A proline in a surface loop sits at the heart of this site on single-stranded DNA-binding protein, among nonpolar side chains and accessible backbone groups. The binder is a nanobody, and both chains are numbered sequentially as shown, without an antibody numbering scheme. Every structure and outcome here is a prediction, with no measured affinity behind it.

Target sequence: MADFLKTDYSNNTGGNFEPVPTGNYEMIINNAQEQATKNGAESLQIDLLVRNDLDKVPGLAETNAKYHNRHVFVDNWKRKATNQYDLEGFQYILQAAGVPEGTPLKTVQDFMKLITGAAVKVYVKQEEDSYNGKTTLKNRVAPWNFETSDYPQIQHVYKDKRPAAGNSQTAKPTQSAPQSTKDPFANTGNSVDISDDDLPF

Starting nanobody: EVQLVESGGGLVQAGGSLRLFCAASGFPVRNNLMAWLRQAPGKRREWVALIFISGFLAYADSVKDRFTISRDNAKNTVSLQMNSLKPEDTAIYFCARILAPTKYLWGQGTQVTVSS

Predicted structure:
């Protein structure tokens, strides 16, 4: 019996955020949201967007100019022992986003709102990640890799489908929670082989 | 050229109200962290109200529930409504664009004097 279809994913390039090379990128914090894996590990995920308004900056030729509009996802996992986020890490991100000293934050939602839309400079690493016998490339960003942007005037042009108004309600953030990492140090900002439970239909 | 021009200051009796205005040019206020700060005689300049790119608002404890910051993206302005004014609110008020936690672009300021 001839197969109806043999899987060939070589042309499936949409929907995945491929890793970018290691480097310093000028980014926008496009969105921040809480999510959980099916095993209950909780993360505050930050969606970092490589700016498209800096293509002619000579120092960014190998980063922003080549990879504008790419997304890097950064997970900030709750610690297993305390079920709490590492607030020291959040301080680095707040500082990079230009938040003045003494700004009160009552909830994690305040944190997500304060940083959304901000321009930041981010050192992004590309590293190998081995899990269950598979090796993939992933981007990794630590909180201290966030720094104040060198180009604070944002002239980035958003795609039509993106809420650009600063009221970034996460319209449909519930699709695939990254399943490939339980390690609090692993950055899951890419789509590695994800279990069937995490796939959109 | 980037400019911030404050207006609306003046003399007011304690308990009264004033509305300050900040006209920005050279950049859109909607894409920037904007603030009102004040400097009282003999004191350092301190922020009193913040409006974040997302629209989130923050206030210093000393002015919370009395002051309201707002922005008008179409007119490219930031405003500060000040109610229930106290003599302690006497200061030069500055509109600012915050570029980093320690780096601000200021206007020239507008004087607010609250008499008892």
């Amino acid at each position: 019996m001839a197969d109806f279809l043999k899987t060939d994913y070589s042309n499936n390039t949409g929907g995945n955020f491929e890793p970018v090379p290691t480097g310093n990128y000028e980014m926008i914090i496009n969105n921040a949201q809480e999510q959980a894996t099916k095993n209950g590990a909780e993360s505050l995920q930050i969606d970092l967007l490589v700016r498209n308004d800096l293509d002619k900056v000579p120092g960014l030729a190998e980063t922003n100019a080549k990879y504008h509009n790419r997304h890097v996802f950064v997970d900030n996992w709750k610690r297993k022992a305390t079920n709490q986020y590492d607030l020291e890490g959040f301080q680095y991100i707040l500082q990079a986003a230009g938040v003045p000293e003494g700004t009160p934050l009552k909830t994690v939602q305040d944190f997500m709102k304060l940083i959304t839309g901000a321009a930041v400079k981010v050192y992004v690493k590309q590293e190998e990640d081995s899990y269950n016998g598979k090796t993939t490339l992933k981007n990794r960003v630590a909180p201290w890799n966030f720094e104040t942007s060198d180009y604070p005037q944002i002239q980035h042009v958003y795609k039509d489908k993106r809420p650009a108004a600063g009221n970034s309600q996460t319209a449909k953030p519930t699709q695939s929670a990254p399943q490939s990492t339980k390690d609090p140090f692993a950055n899951t900002g890419n789509s590695v082989d994800i279990s069937d439970d995490d796939l959109p239909f | 050229e980037v400019q911030l021009v404050e207006s609306g200051g003046g003399l007011v009796q304690a308990g009264g109200s004033l509305r300050l205005f900040c006209a920005a040019s050279g950049f859109p206020v909607r894409n920037n962290l904007m603030a009102w700060l004040r400097q009282a005689p003999g004191k350092r300049r301190e922020w009193v109200a913040l409006i974040f790119i997302s629209g989130f608002l923050a206030y210093a404890d000393s002015v919370k529930d009395r002051f309201t910051i707002s922005r008008d993206n179409a007119k490219n302005t930031v405003s500060l409504q000040m109610n229930s004014l106290k003599p302690e609110d006497t200061a030069i008020y500055f509109c600012a664009r915050i570029l980093a936690p320690t780096k601000y672009l200021w206007g020239q300021g507008t004087q607010v004097t609250v008499s008892s």

In the starting model, that proline, target Pro100, lies against binder Leu50 in CDR2 and Ile98 in CDR3. Other CDR2 residues cover target Leu114 and its neighbors, CDR1 reaches target Ile154, and framework Trp47 hydrogen-bonds to the backbone of target Glu101. This nanobody is the first working design. Each variant is built from the working design and replaces it only by outranking it.

The first variant combines A100S and P101S in CDR3, and it ranks far lower. Binder Pro101 rests against target Gln95 and Gly98, while binder Ala100 grazes Gly98 and Thr148. With both changed to serine, the nanobody cannot be placed reliably. Serine adds polarity and is more flexible than proline, but the contacts do not explain so large a drop.

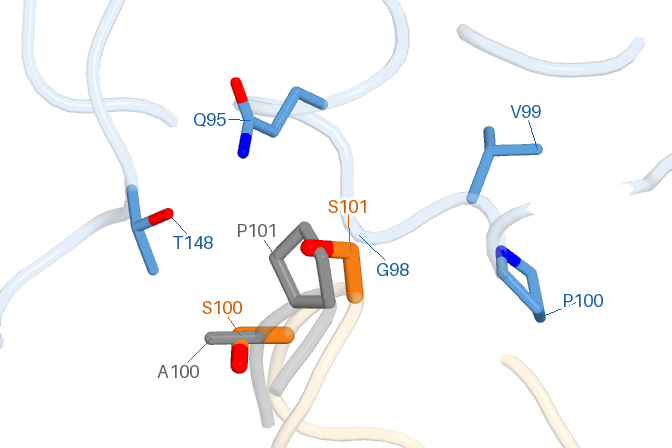
Binder mutations P101S and A100S near target Gln95, Gly98 and Thr148, with old side chains gray, new ones orange and target residues blue. Throughout, dashed lines are the polar contacts of just the one model drawn; the description keeps to bonds found in a majority of the models.

S54A and F56N in CDR2, with L99M in CDR3, are computed to be strongly unfavorable. In the working design, Ser54 hydrogen-bonds to the backbone of target Lys113, Phe56 lies against target Asp110, Lys113 and Leu114, and Leu99 meets target Pro152. The variant has no dependable binding geometry. Losing a hydroxyl and a broad aromatic face is a plausible cause, though the three effects cannot be separated.

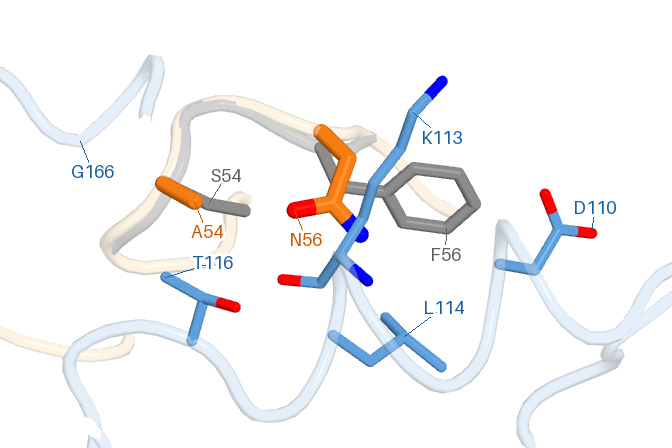
F56N and S54A, overlaid on the earlier pose, beside target Asp110, Lys113 and Leu114.

With S54F, F56L and L99I at the same positions, the modelled interface deteriorates sharply, and the nanobody's placement becomes uncertain. Phenylalanine cannot offer serine's side-chain hydrogen bond to target Lys113, and leucine presents less surface than the ring it replaces. Hydrophobicity alone does not seem to satisfy this patch.

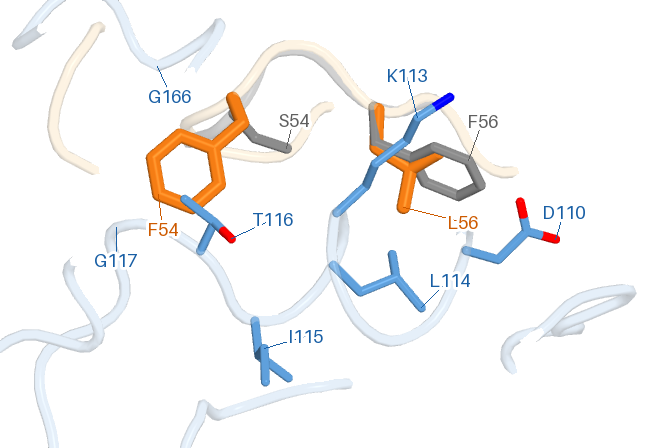
S54F and F56L, overlaid on the earlier pose, near target Lys113, Leu114 and Thr116.

A variant carrying N31Y, S54L and A100S, one in each CDR, is far inferior by the score. Binder Asn31 and Ser54 hydrogen-bond to the target backbone at Ile154 and Lys113, respectively. Larger replacements may disrupt both close approaches, but no trustworthy complex emerges to check this or to show the part played by A100S.

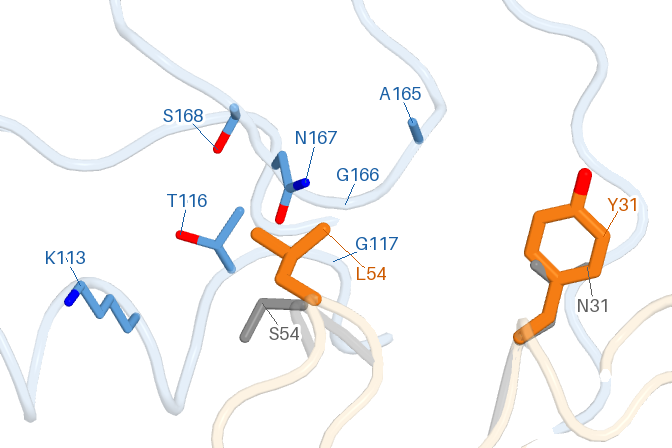
S54L and N31Y on the earlier pose, with target Lys113, Thr116, Gly117 and Gly166.

L50F and S54K in CDR2, together with P101T in CDR3, are predicted to destabilize the complex greatly. They enlarge the side chain facing target Pro100, replace the serine bonded to target Lys113, and remove the ring resting on target Gln95 and Gly98. The new contacts are unresolved. Crowding, or a positive charge beside the target lysine, could contribute.

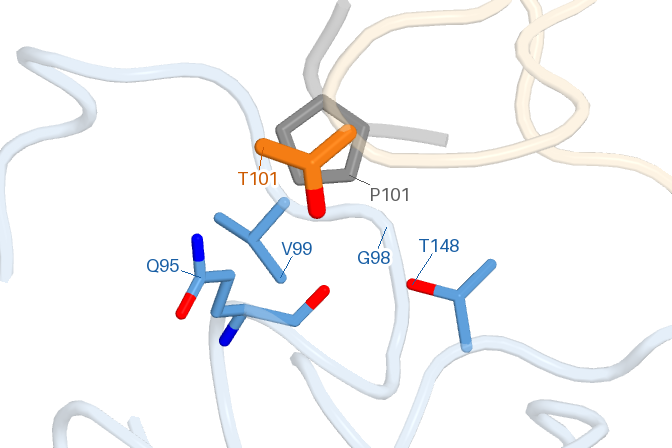
P101T on the earlier pose, next to target Gln95, Gly98 and Val99.

The CDR1 pair R30S and L33N ranks far higher and becomes the working design. Binder Leu33 only brushes target Gly98, Val99 and Pro100, whereas Asn33 hydrogen-bonds to the backbone of target Ala97. An amide suits such a spot because it can pair with backbone groups that leucine cannot. Position 30 has no lasting target contact before or after.

Elsewhere, the backbone of binder Gly26 gains a hydrogen bond to target Gln153, Phe52 settles against target Pro100, and Ser54 against target Lys113. The new amide is an attractive explanation, but the gain belongs to the pair.

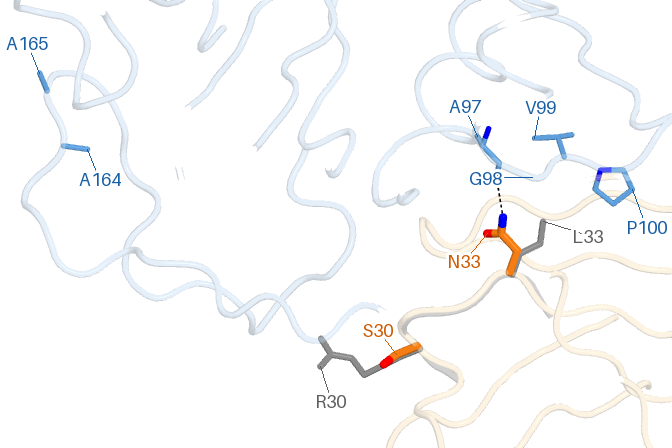
L33N and R30S, shown with target Ala97, Gly98, Val99 and Pro100.

Next come F52I and F56Y in CDR2 with P101K in CDR3, a combination computed to be highly unfavorable. Binder Phe52 spans target Val99, Pro100, Thr103 and Leu114, Phe56 also leans on Leu114, and binder Pro101 meets target Gln95, Gly98 and Val99. The variant finds no convincing orientation. Isoleucine may underfill the nonpolar patch, while tyrosine's hydroxyl or lysine's charge may be costly to bury.

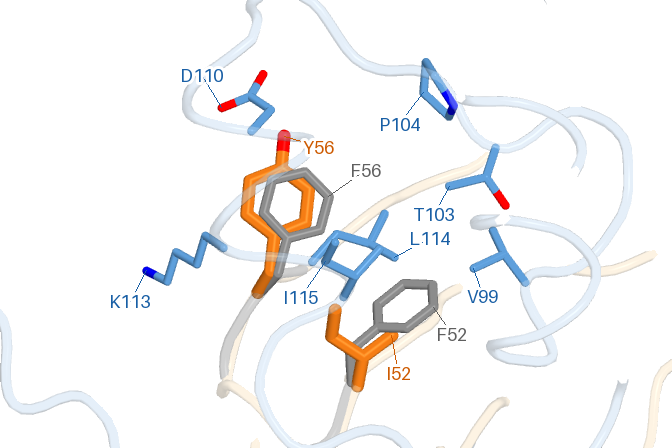
F56Y and F52I, superimposed on the earlier pose, near target Val99, Thr103, Asp110 and Leu114.

Under F27Y in CDR1 and A58D in CDR2, the modelled interface deteriorates severely. Both original residues make only glancing contact, Phe27 with target Gln153 and Ala58 with target Thr103 and Pro104. No reliable arrangement is found for their replacements. One possibility is that aspartate loses water near this uncharged stretch without gaining a partner.

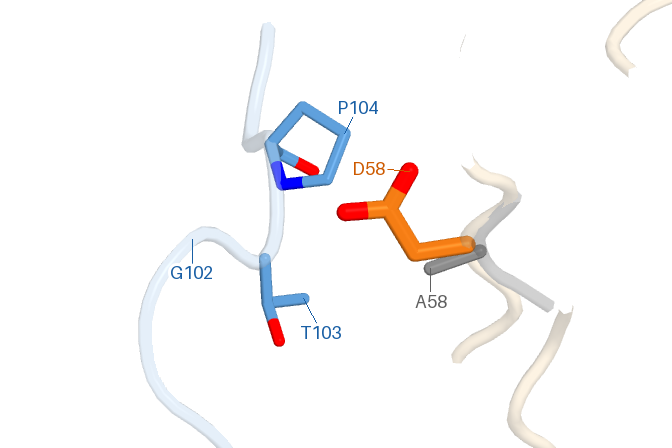
A58D, superimposed on the earlier pose, beside target Gly102, Thr103 and Pro104.

P101S alone ranks about level with the working design and is not kept. Binder Ser101 still lies against target Gln95 and Gly98 but gives up proline's contact with Val99. The bond from binder Gly26 to target Gln153 also disappears, as does the contact of Ser54 with target Thr116. Those contacts, and the proline ring itself, appear dispensable in this background.

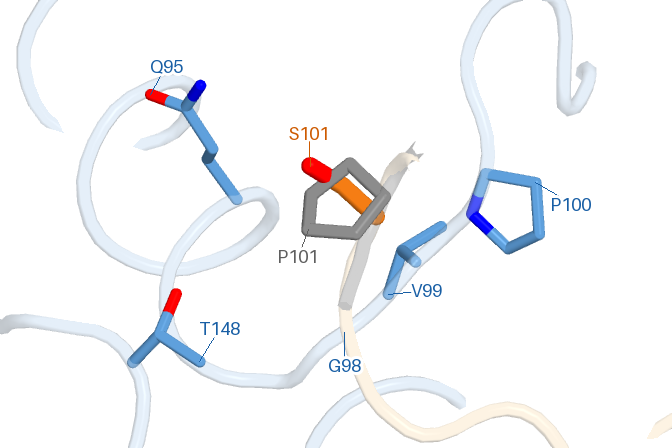
P101S with target Gln95, Gly98 and Val99.

Three CDR1 mutations, G26H, F27N and N31F, give a variant that is inferior by the score. His26 loses glycine's backbone hydrogen bond to target Gln153, although Asn27 now sits more closely against that residue. Phe31 touches target Ile154 without asparagine's bond to its backbone, and binder Ser54 parts from target Thr116. The added packing seems not to repay the lost interactions.

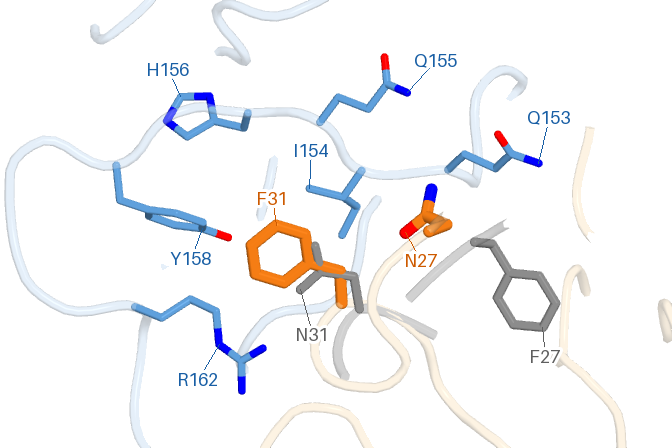
N31F and F27N near target Gln153, Ile154 and Gln155.

F27T, on its own in CDR1, is computed to be favorable and joins the working design. Threonine only skims target Gln153, just as phenylalanine does, so the contacts do not account for the gain. A small polar residue may simply suit the edge of the interface better than a little-used aromatic ring.

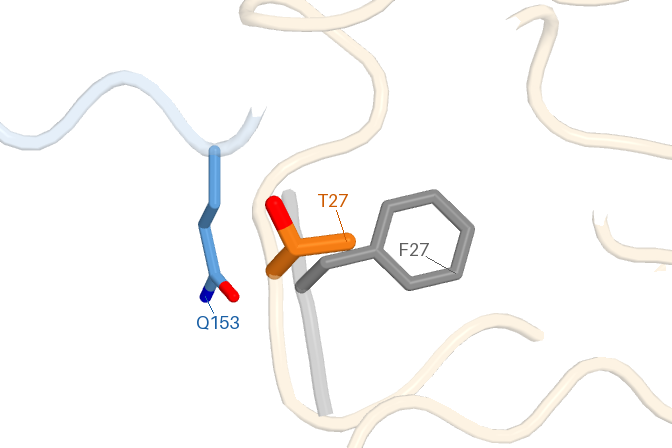
F27T beside target Gln153.

With A100S alone in CDR3, the ranking is essentially unchanged, and the working design keeps its alanine. Either side chain makes only faint contact with target Gly98 and Thr148. The added hydroxyl appears to be tolerated without finding a partner on the target.

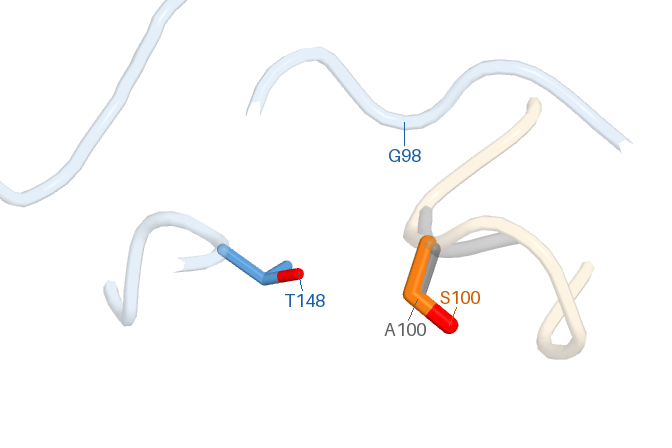
A100S beside target Gly98 and Thr148.

N33Q in CDR1, combined with A100S and P101S, is predicted to stabilize the complex, and all three are carried forward. Gln33 keeps the hydrogen bond to the backbone of target Ala97. Binder Ser100 still grazes target Gly98 and Thr148, while Ser101 retains only Gln95 among proline's target partners.

Each serine is neutral when tried singly, which hints that glutamine's longer reach helps, but no variant isolates it. The same two serines rank far lower in the starting nanobody, so their effect evidently depends on the surrounding sequence.

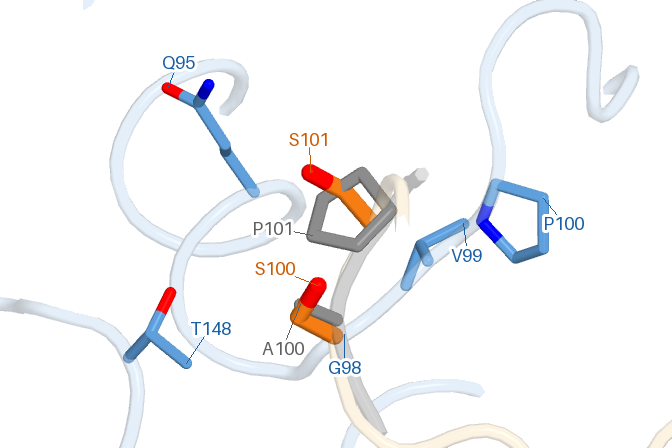
P101S and A100S, shown with target Gln95, Gly98, Val99 and Thr148.

The CDR3 pair S101T and Y104V ranks far lower. Binder Ser101 rests on target Gln95, and Tyr104 lightly touches target Pro100, but the variant cannot be positioned with confidence. Both new side chains branch close to the backbone and may reshape the loop. The tyrosine could also have a structural role that its slight target contact conceals.

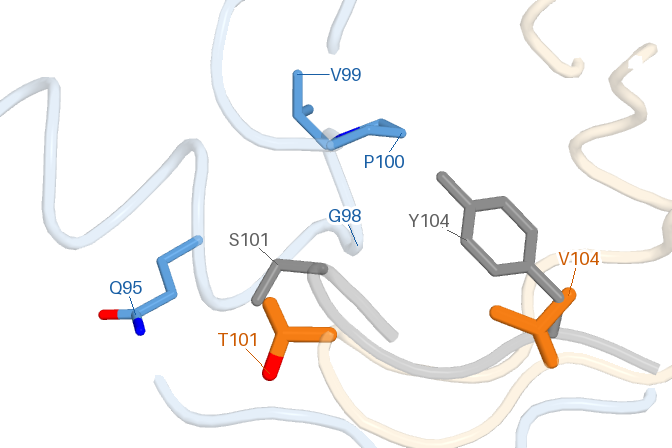
S101T and Y104V, overlaid on the earlier pose, near target Gln95, Gly98 and Pro100.

R97T with L99F, also in CDR3, is predicted to destabilize the complex severely. In the working design, Arg97 only brushes target Pro152 and Gln153, and Leu99 is similarly marginal against target Thr148 and Pro152. The variant has no well-defined placement, which such light contacts do not explain. These residues may help hold CDR3 in shape.

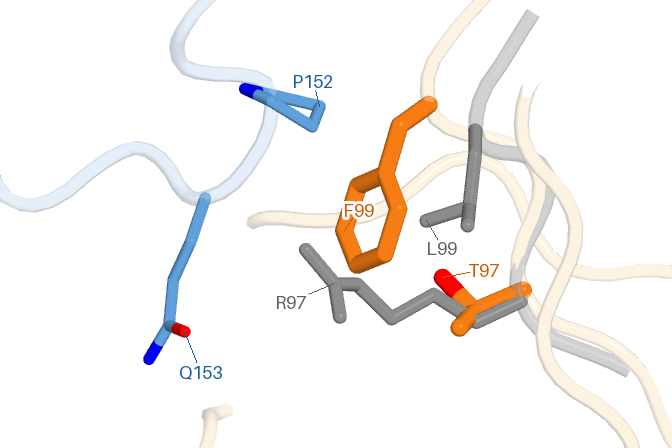
L99F and R97T, overlaid on the earlier pose, beside target Pro152 and Gln153.

The best design overall carries F27T, R30S, L33Q, A100S and P101S relative to the start. It ranks far higher than the starting nanobody, and its interface is predicted with confidence.

Final nanobody: EVQLVESGGGLVQAGGSLRLFCAASGTPVSNNQMAWLRQAPGKRREWVALIFISGFLAYADSVKDRFTISRDNAKNTVSLQMNSLKPEDTAIYFCARILSSTKYLWGQGTQVTVSS

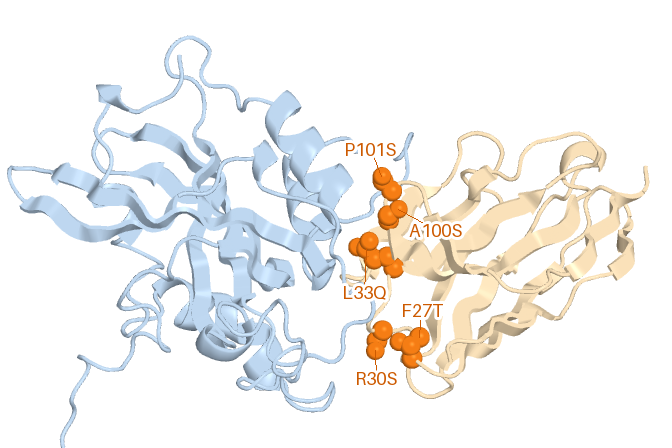
The whole final complex, with the target pale blue, the binder pale orange and side chains that differ from the start as orange spheres.

For this target, the predictions favor a nonpolar center bordered by hydrogen bonds to the target backbone. Binder Trp47, Leu50, Phe52 and Ile98 gather around target Pro100, Phe52 and Phe56 cover target Leu114, and Ile53 meets target Gly117. The backbone bonds run from binder Asn31 to Ile154, Gln33 to Ala97, Trp47 to Glu101 and Ser54 to Lys113. The favored pattern is therefore aromatic rings at binder positions 47, 52 and 56, aliphatic side chains at 50, 53 and 98, amides at 31 and 33, and a small hydroxyl at 54, although none of these is tested alone.

At the binder's rim, the predictions prefer threonine to phenylalanine at 27, retain Gly26 with its bond to target Gln153, and accept serines at 100 and 101 alongside the revised CDR1. They disfavor combinations that put bulk at 31 or 54, replace the CDR2 phenylalanines, add charge at 54, 58 or 101, or disturb binder Arg97, Leu99 and Tyr104, however little those three appear to touch the target.